User: Which surface of LolA, the outer membrane lipoprotein carrier protein from Cytophagales, does this minibinder cover?

Target: MKKYLALLALSVSLTSVATAQQDPKAGKILDQMSAKYQAMKAFKATFTQTLENDAAKVKENISGDITVSGQRFRLKISGQEVINNGQTMWTYMKAENEVNISDYEPEDQEISPSQIYTLYKKGYKYAYVQEAKEGGEMVDVIELSPEDRNNPVYKVRLKVGKTDKAVKSWQMFKKNGNRYTYKISKFQPNVPVDATTFNFDKTKYKGVKVIDLR

Starting binder: EKEVELDIDELPRFVQFIIFFFMMFMAGSDDSDDGIYRMILPFMKKGKRYRAIAEYDSKENKLELEIIELN

Predicted starting complex, target first:
């Protein structure tokens, strides 16, 4: 089992130490960003994920969208759909025309995921870098560096809209030369959702093979 | 079933995205923090079936990933 992962996984040492070393300007922007997302009952984001490695001459793009409400989500990305209604997860794989059904953490999930938010306050140094223009809008650029020197990600570069405080993109720089860029191309706060938003309707997937992993 | 060693770079992109999305936007960590977020994601790789078990300890700000190859 691998004990650490690329995605902001970091051993937390001390909140007070992280706060004492933190850039107040960056901290204020990150707090405003966090508050924006905490205020939303639901949202939908359209995104791209780009993997680049200059030395290996790799550049790969995929795109998708995700709708979120509380613990529930619906993800569509490159021929796959993942639907979670808070108790059951459906993973539809288009190439196989199969849906896998699994439990979504029924016994271990006592914690509300509605508290987006404070990863930047623990285990990372963060600093304001600059103002920049991104796709015709002004953004604030903030860099986060893990305090854990064993983290395979050595830097995260976050771009937050200066006016709307929305995450526009973030980049993860890995020690192996891989760079992952997640860019939000469209963001829809407070989208209407209902029970059908987070269920799998097999009548829309002709001939789907159901594999129940529960 | 057997545990296998896969780096996160070797996981399907949707698995990577969901893990990242949970850590950035869904999982909490303030002083009233009560601990463990767990997610199980099935996926296919090279014709074989897998289950990624992601466990985030928000108190320690640590993510553990276990990959299980299914029969």
């Amino acid at each position: 089992m691998k004990k650490y992962l690329a995605l902001l996984a970091l051993s937390v040492s001390l909140t007070s130490v992280a706060t004492a070393q933190q850039d107040p300007k960056a901290g204020k922007i990150l707090d405003q960003m966090s508050a924006k997302y905490q205020a939303m009952k639901a949202f939908k984001a359209t995104f791209t994920q780009t993997l680049e490695n200059d030395a290996a001459k790799v550049k790969e793009n995929i795109s998708g969208d995700i709708t979120v409400s509380g613990q529930r989500f619906r993800l569509k990305i490159s021929g796959q759909e993942v639907i979670n209604n808070g108790q059951t997860m459906w993973t539809y794989m288009k190439a196989e025309n199969e849906v896998n059904i699994s439990d979504y953490e029924p016994e271990d999930q006592e914690i509300s995921p509605s508290q987006i938010y404070t990863l930047y306050k623990k285990g990372y140094k963060y600093a304001y870098v600059q103002e920049a223009k991104e796709g015709g809008e002004m953004v604030d650029v903030i860099e986060l560096s893990p305090e854990d020197r064993n983290n395979p990600v050595y830097k995260v570069r976050l771009k937050v809209g200066k006016t709307d405080k929305a995450v526009k993109s973030w980049q993860m720089f890995k020690k192996n030369g891989n760079r992952y860029t997640y860019k939000i191309s469209k963001f829809q706060p407070n989208v209407p959702v209902d029970a059908t938003t987070f269920n799998f309707d097999k009548t829309k997937y002709k001939g789907v093979k159901v594999i129940d992993l529960r | 079933e057997k545990e296998v060693e896969l780096d996160i770079d070797e996981l399907p992109r949707f698995v990577q995205f969901i893990i990242f999305f949970f850590m950035m936007f869904m999982a909490g960590s303030d002083d009233s923090d009560d601990g463990i977020y767990r997610m199980i994601l099935p996926f296919m790789k090279k014709g074989k079936r897998y289950r990624a078990i992601a466990e985030y300890d928000s108190k320690e700000n640590k993510l553990e990933l276990e990959i299980i190859e299914l029969n």

Advisor: It covers a largely hydrophobic face of LolA's beta sheet. The binder's helix lays nonpolar side chains against target Phe47, Ile66, Leu75 and Val82, while a loop and two strands reach surrounding residues. All structures and binding effects here are computed, not measured.

User: What do Met24Tyr, Ala27Pro and Asp34Asn do to the binder?

Advisor: This variant ranks better and becomes the current lead. On the helix, Met24 only grazes the target, whereas Tyr24 packs against target Tyr124 and hydrogen-bonds to it. In the loop, Pro27 gains contact with target Ile111, while position 34 has no lasting partner. The binder also shifts, and no single swap can take the credit.

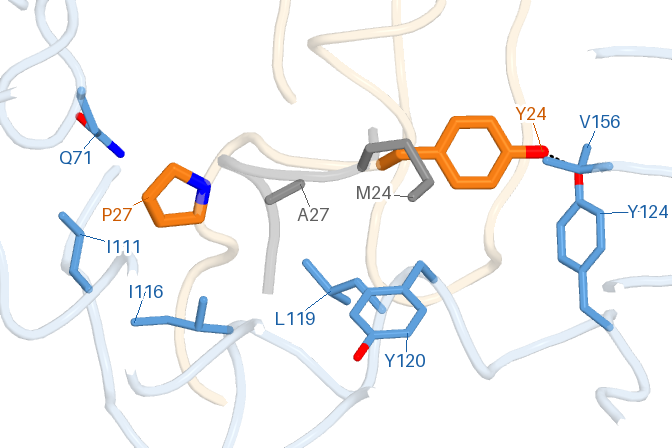
Met24Tyr and Ala27Pro, with old side chains gray, new ones orange, and target residues including Ile111 and Tyr124 blue. Only one of the repeated predictions is pictured each time, with dashes for its possible hydrogen bonds; the discussion ignores those that don't recur across predictions.

User: What about Phe22Leu with Arg49Gln?

Advisor: The pair ranks worse. In the current lead, helix residue Phe22 rests on target Tyr104, and strand residue Arg49 forms a salt bridge with target Glu98. The variant cannot be placed reliably, so losing that charge pair is only a possible cause.

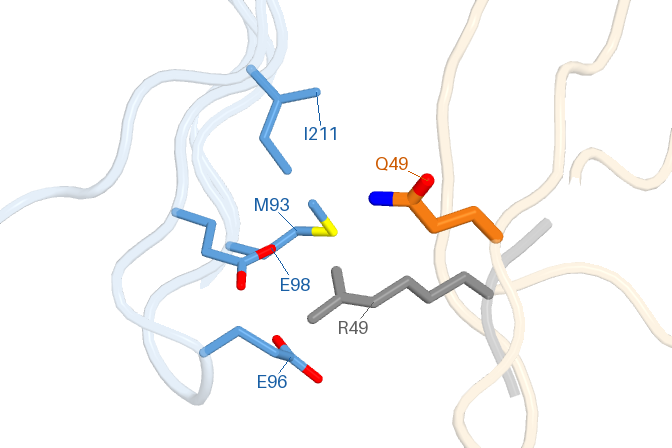
Arg49Gln near target Met93, Glu96 and Glu98.

User: And Arg13Glu, Phe21Tyr and Tyr24Glu, all on the helix?

Advisor: They are expected to reduce affinity sharply, and no dependable structure emerges. Arg13 pairs with target Glu60, which a glutamate might repel. Tyr21 would bring a hydroxyl toward nonpolar target Ile66 and Val68, and Glu24 removes the ring lying against target Tyr124. Any of these could contribute.

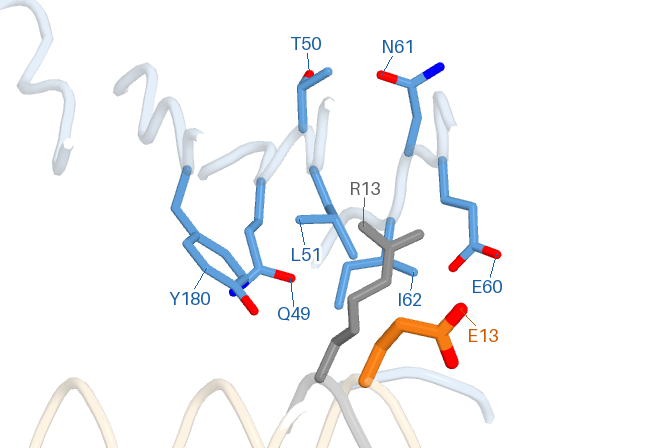
Arg13Glu near target Gln49, Glu60 and Ile62.

User: How do Phe20Trp, Arg49Lys and Asn61Met fare?

Advisor: They rank worse, with the binder's placement uncertain. In the current lead, helix residue Phe20 sits against target Trp170 and Met172, Arg49 pairs with target Glu98, and strand residue Asn61 skims target Leu119 and Tyr124. Tryptophan might crowd its site, but the effects cannot be separated.

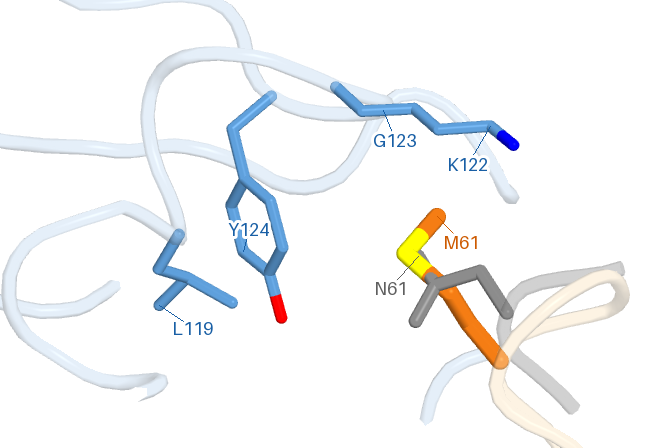
Asn61Met near target Leu119, Lys122 and Tyr124.

User: What does Arg49Lys do alone?

Advisor: It also ranks worse and yields no trustworthy pose. Lysine keeps the positive charge, so the bridge to target Glu98 probably benefits from arginine's longer reach and broader hydrogen-bonding group. Arg49 stays.

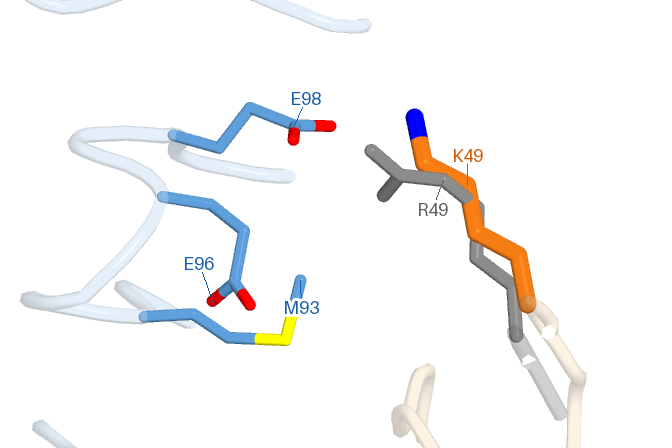
Arg49Lys beside target Glu96 and Glu98.

User: What happens with Asp9His?

Advisor: The variant ranks far worse. From a binder loop, Asp9 forms a salt bridge with target Lys174 and hydrogen bonds with target Asn176, Asn178 and Tyr180. Histidine's contacts are unresolved, but a bulkier, mostly neutral ring seems unable to replace the carboxylate in this network.

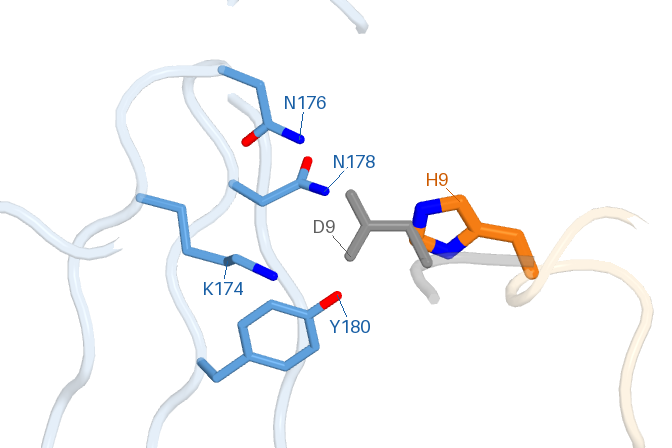
Asp9His among target Lys174, Asn176, Asn178 and Tyr180.

User: And Met26Arg, at the end of the helix?

Advisor: The ranking is essentially unchanged, so the current lead stands. Met26 leans on target Gln71, while arginine only brushes target Gln115. The binder shifts, bringing its Tyr37 against target Pro106 but losing hydrogen bonds to target Tyr124 and Gln109. These changes may offset one another.

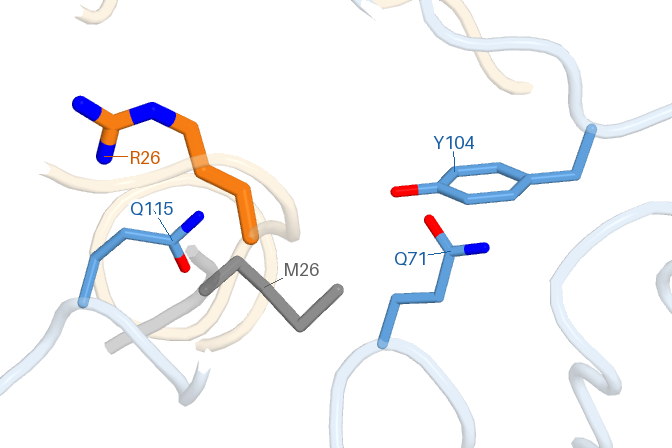
Met26Arg near target Gln71 and Gln115.

User: How does Arg51Phe compare?

Advisor: It is expected to reduce affinity. On a binder strand, Arg51 lies against target Leu213. A rigid ring may fit there less well than a flexible chain, though there is no reliable pose to show it.

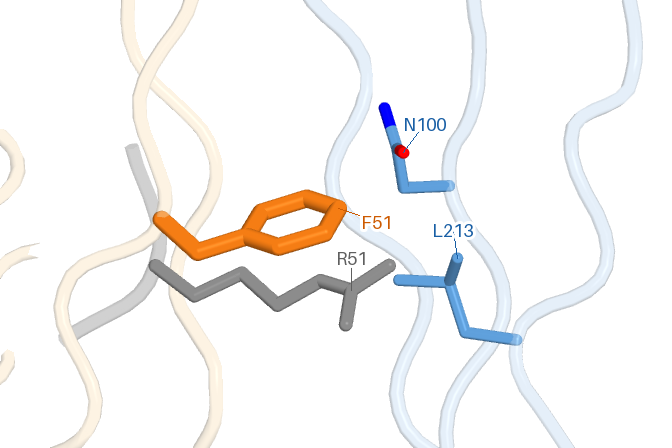
Arg51Phe near target Asn100 and Leu213.

User: What about Phe14Trp?

Advisor: This swap ranks far better and is carried forward. On the helix, tryptophan keeps phenylalanine's contacts with target Ile77, Gln80, Val82 and Thr91 and adds a hydrogen bond to Gln80. A larger ring with an NH donor plausibly suits this partly polar patch. The binder also resettles, adding packing against target Trp170 and Tyr104.

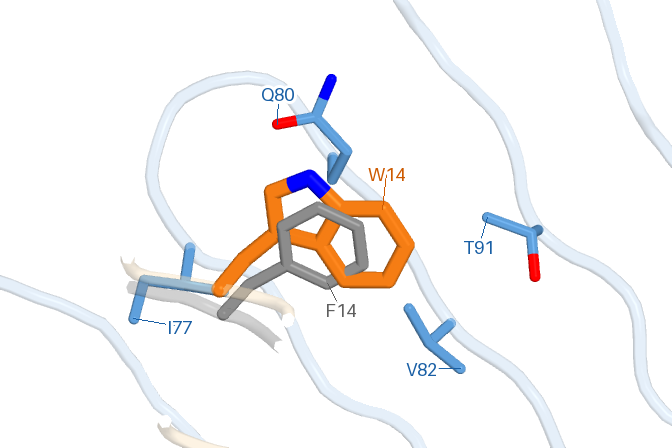
Phe14Trp among target Ile77, Gln80, Val82 and Thr91.

User: What comes of Arg13Leu with Phe22Gln?

Advisor: Together they are expected to enhance affinity, and both join the current lead. Leu13 gives up arginine's salt bridge but packs against target Leu51, Glu60 and Ile62, and its backbone hydrogen-bonds to target Gln49. Gln22 loses phenylalanine's contact with target Phe73 but stays against target Tyr104, adding a hydrogen bond. Either swap could drive the gain, which comes despite Tyr24 losing its bond to target Tyr124.

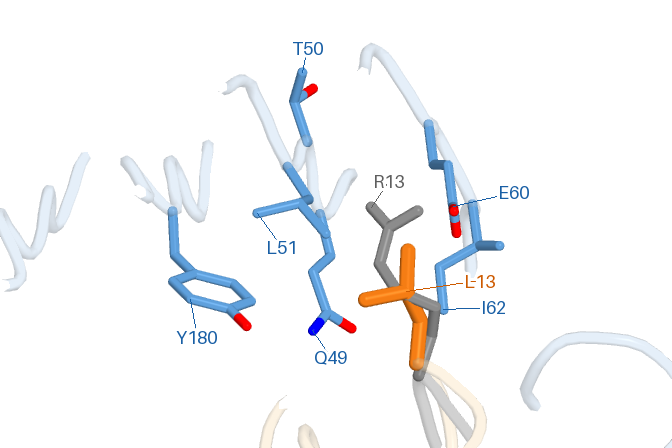
Arg13Leu near target Gln49, Leu51, Glu60 and Ile62.

User: And Pro27Ala, restoring the starting residue?

Advisor: Alanine ranks better and is kept. Proline contacts target Gln71, Gln115 and Ile116, whereas alanine hardly reaches Gln115. However, binder Met26 gains a backbone hydrogen bond to target Gln71 and packing on Tyr117, and binder Ser29 bonds to the backbone of target Thr118. Removing proline's constraint may let these neighbours settle.

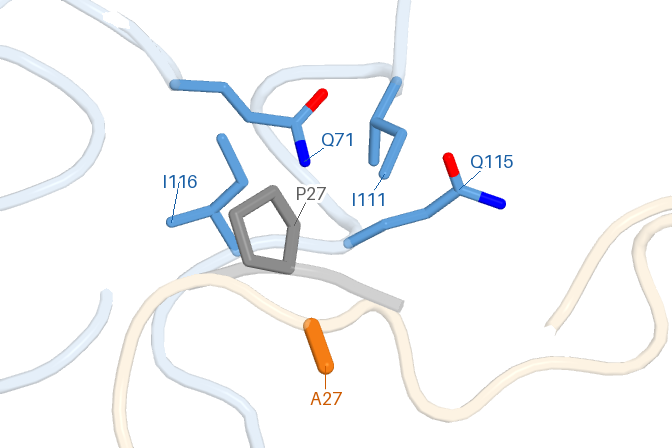
Pro27Ala near target Gln71, Gln115 and Ile116.

User: What if Ala27Pro comes with Arg38Glu?

Advisor: That variant ranks worse. Strand residue Arg38 packs against target Glu105 and shares a backbone hydrogen bond with it, while Glu38 merely grazes target Asp103 and Tyr104, perhaps through charge repulsion. Pro27 makes only glancing contacts, and Met26 loses its recent gains, so proline may also be responsible.

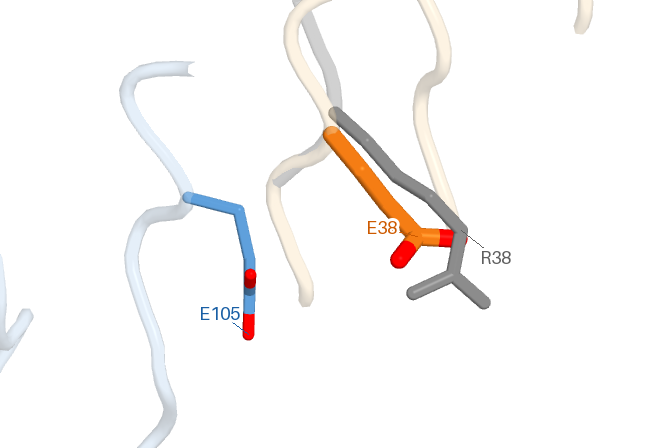
Arg38Glu beside target Glu105.

User: How about Asp31Ser, Gly35Ser and Met44Ile?

Advisor: They rank about level with the current lead and are not adopted. In the loop, Ser31 forfeits a salt bridge to target Lys122, and position 35 still has no steady partner. On the strand, Ile44 meets target Glu96 as methionine does. Binder Arg38 also loses hold of target Glu105. The contacts do not explain why these losses are tolerated.

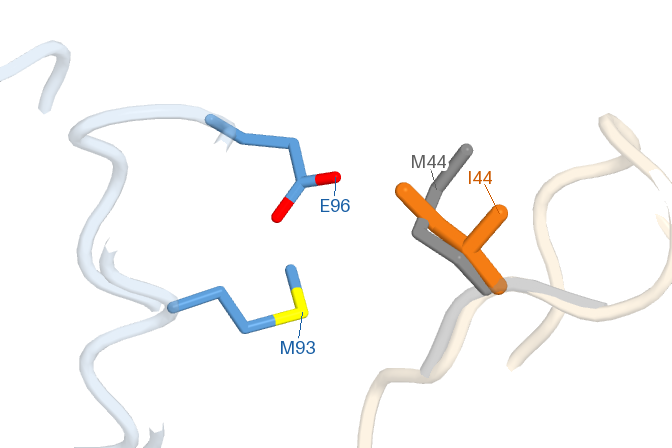
Met44Ile near target Met93 and Glu96.

User: What does Arg51Tyr do?

Advisor: Predicted affinity falls. Tyrosine keeps the contact with target Leu213 and adds a hydrogen bond to target Asn100, but binder Asp9, Leu13 and Tyr24 each lose an interaction. Since phenylalanine also ranks worse, an aromatic ring here may disturb the wider fit.

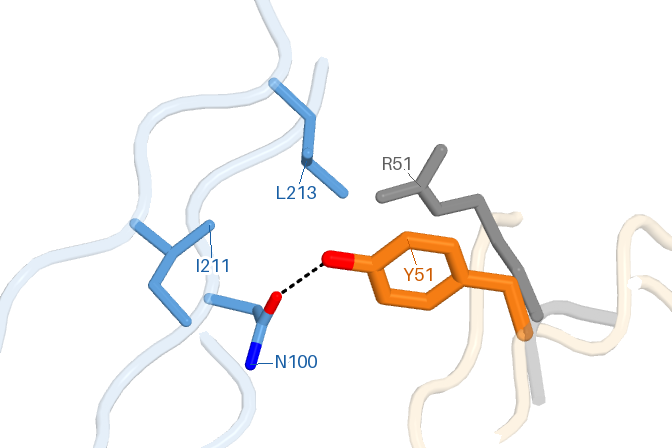
Arg51Tyr near target Asn100, Ile211 and Leu213.

User: And Ile8Leu with Phe21Tyr?

Advisor: This pair ranks worse and is dropped. Loop position 8 loses its faint contact with target Lys174. Tyr21 keeps target Ile66 and Phe73 but loses Val68, and contacts elsewhere rearrange. The hydroxyl may be unwelcome in this nonpolar patch, although no variant isolates it.

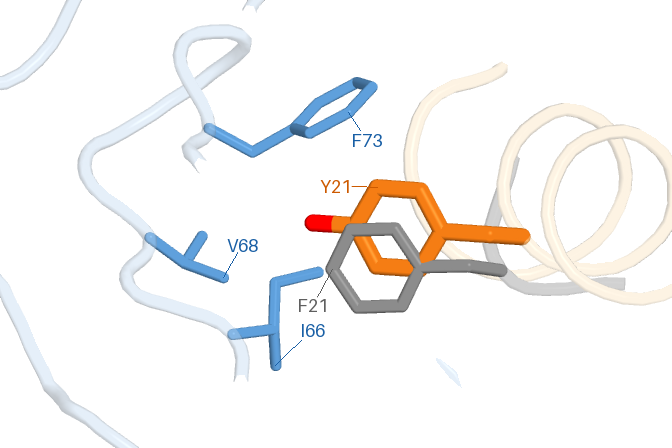
Phe21Tyr near target Ile66, Val68 and Phe73.

User: Which design is best overall?

Advisor: The one carrying Arg13Leu, Phe14Trp, Phe22Gln, Met24Tyr and Asp34Asn. It ranks far better than the start, and its interface is predicted with confidence.

Its sequence: EKEVELDIDELPLWVQFIIFFQMYFMAGSDDSDNGIYRMILPFMKKGKRYRAIAEYDSKENKLELEIIELN

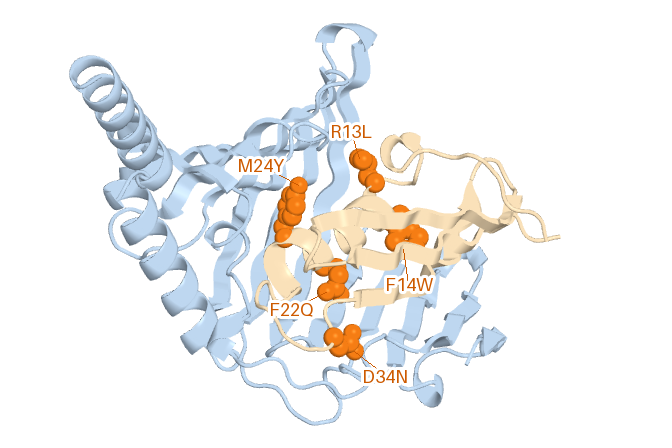
The final complex, with the target pale blue, the binder pale orange, and side chains differing from the start as orange spheres.

User: What does this target want from a binder?

Advisor: The predictions favor a helix that covers the sheet with hydrophobic side chains, here Phe17, Ile18, Phe20, Phe21 and Tyr24. The clearest gain is tryptophan at binder position 14, which both packs and hydrogen-bonds to target Gln80. Leucine at 13 and glutamine at 22 are favored as a pair.

Around that core, they favor aspartate at 9 for target Lys174 and its polar neighbours, arginine at 49 for target Glu98, and alanine over proline at 27. They disfavor histidine at 9, lysine at 49 and aromatic rings at 51. Glutamate at 13, 24 or 38 and tyrosine at 21 also look worth avoiding, though that evidence comes only from combined swaps.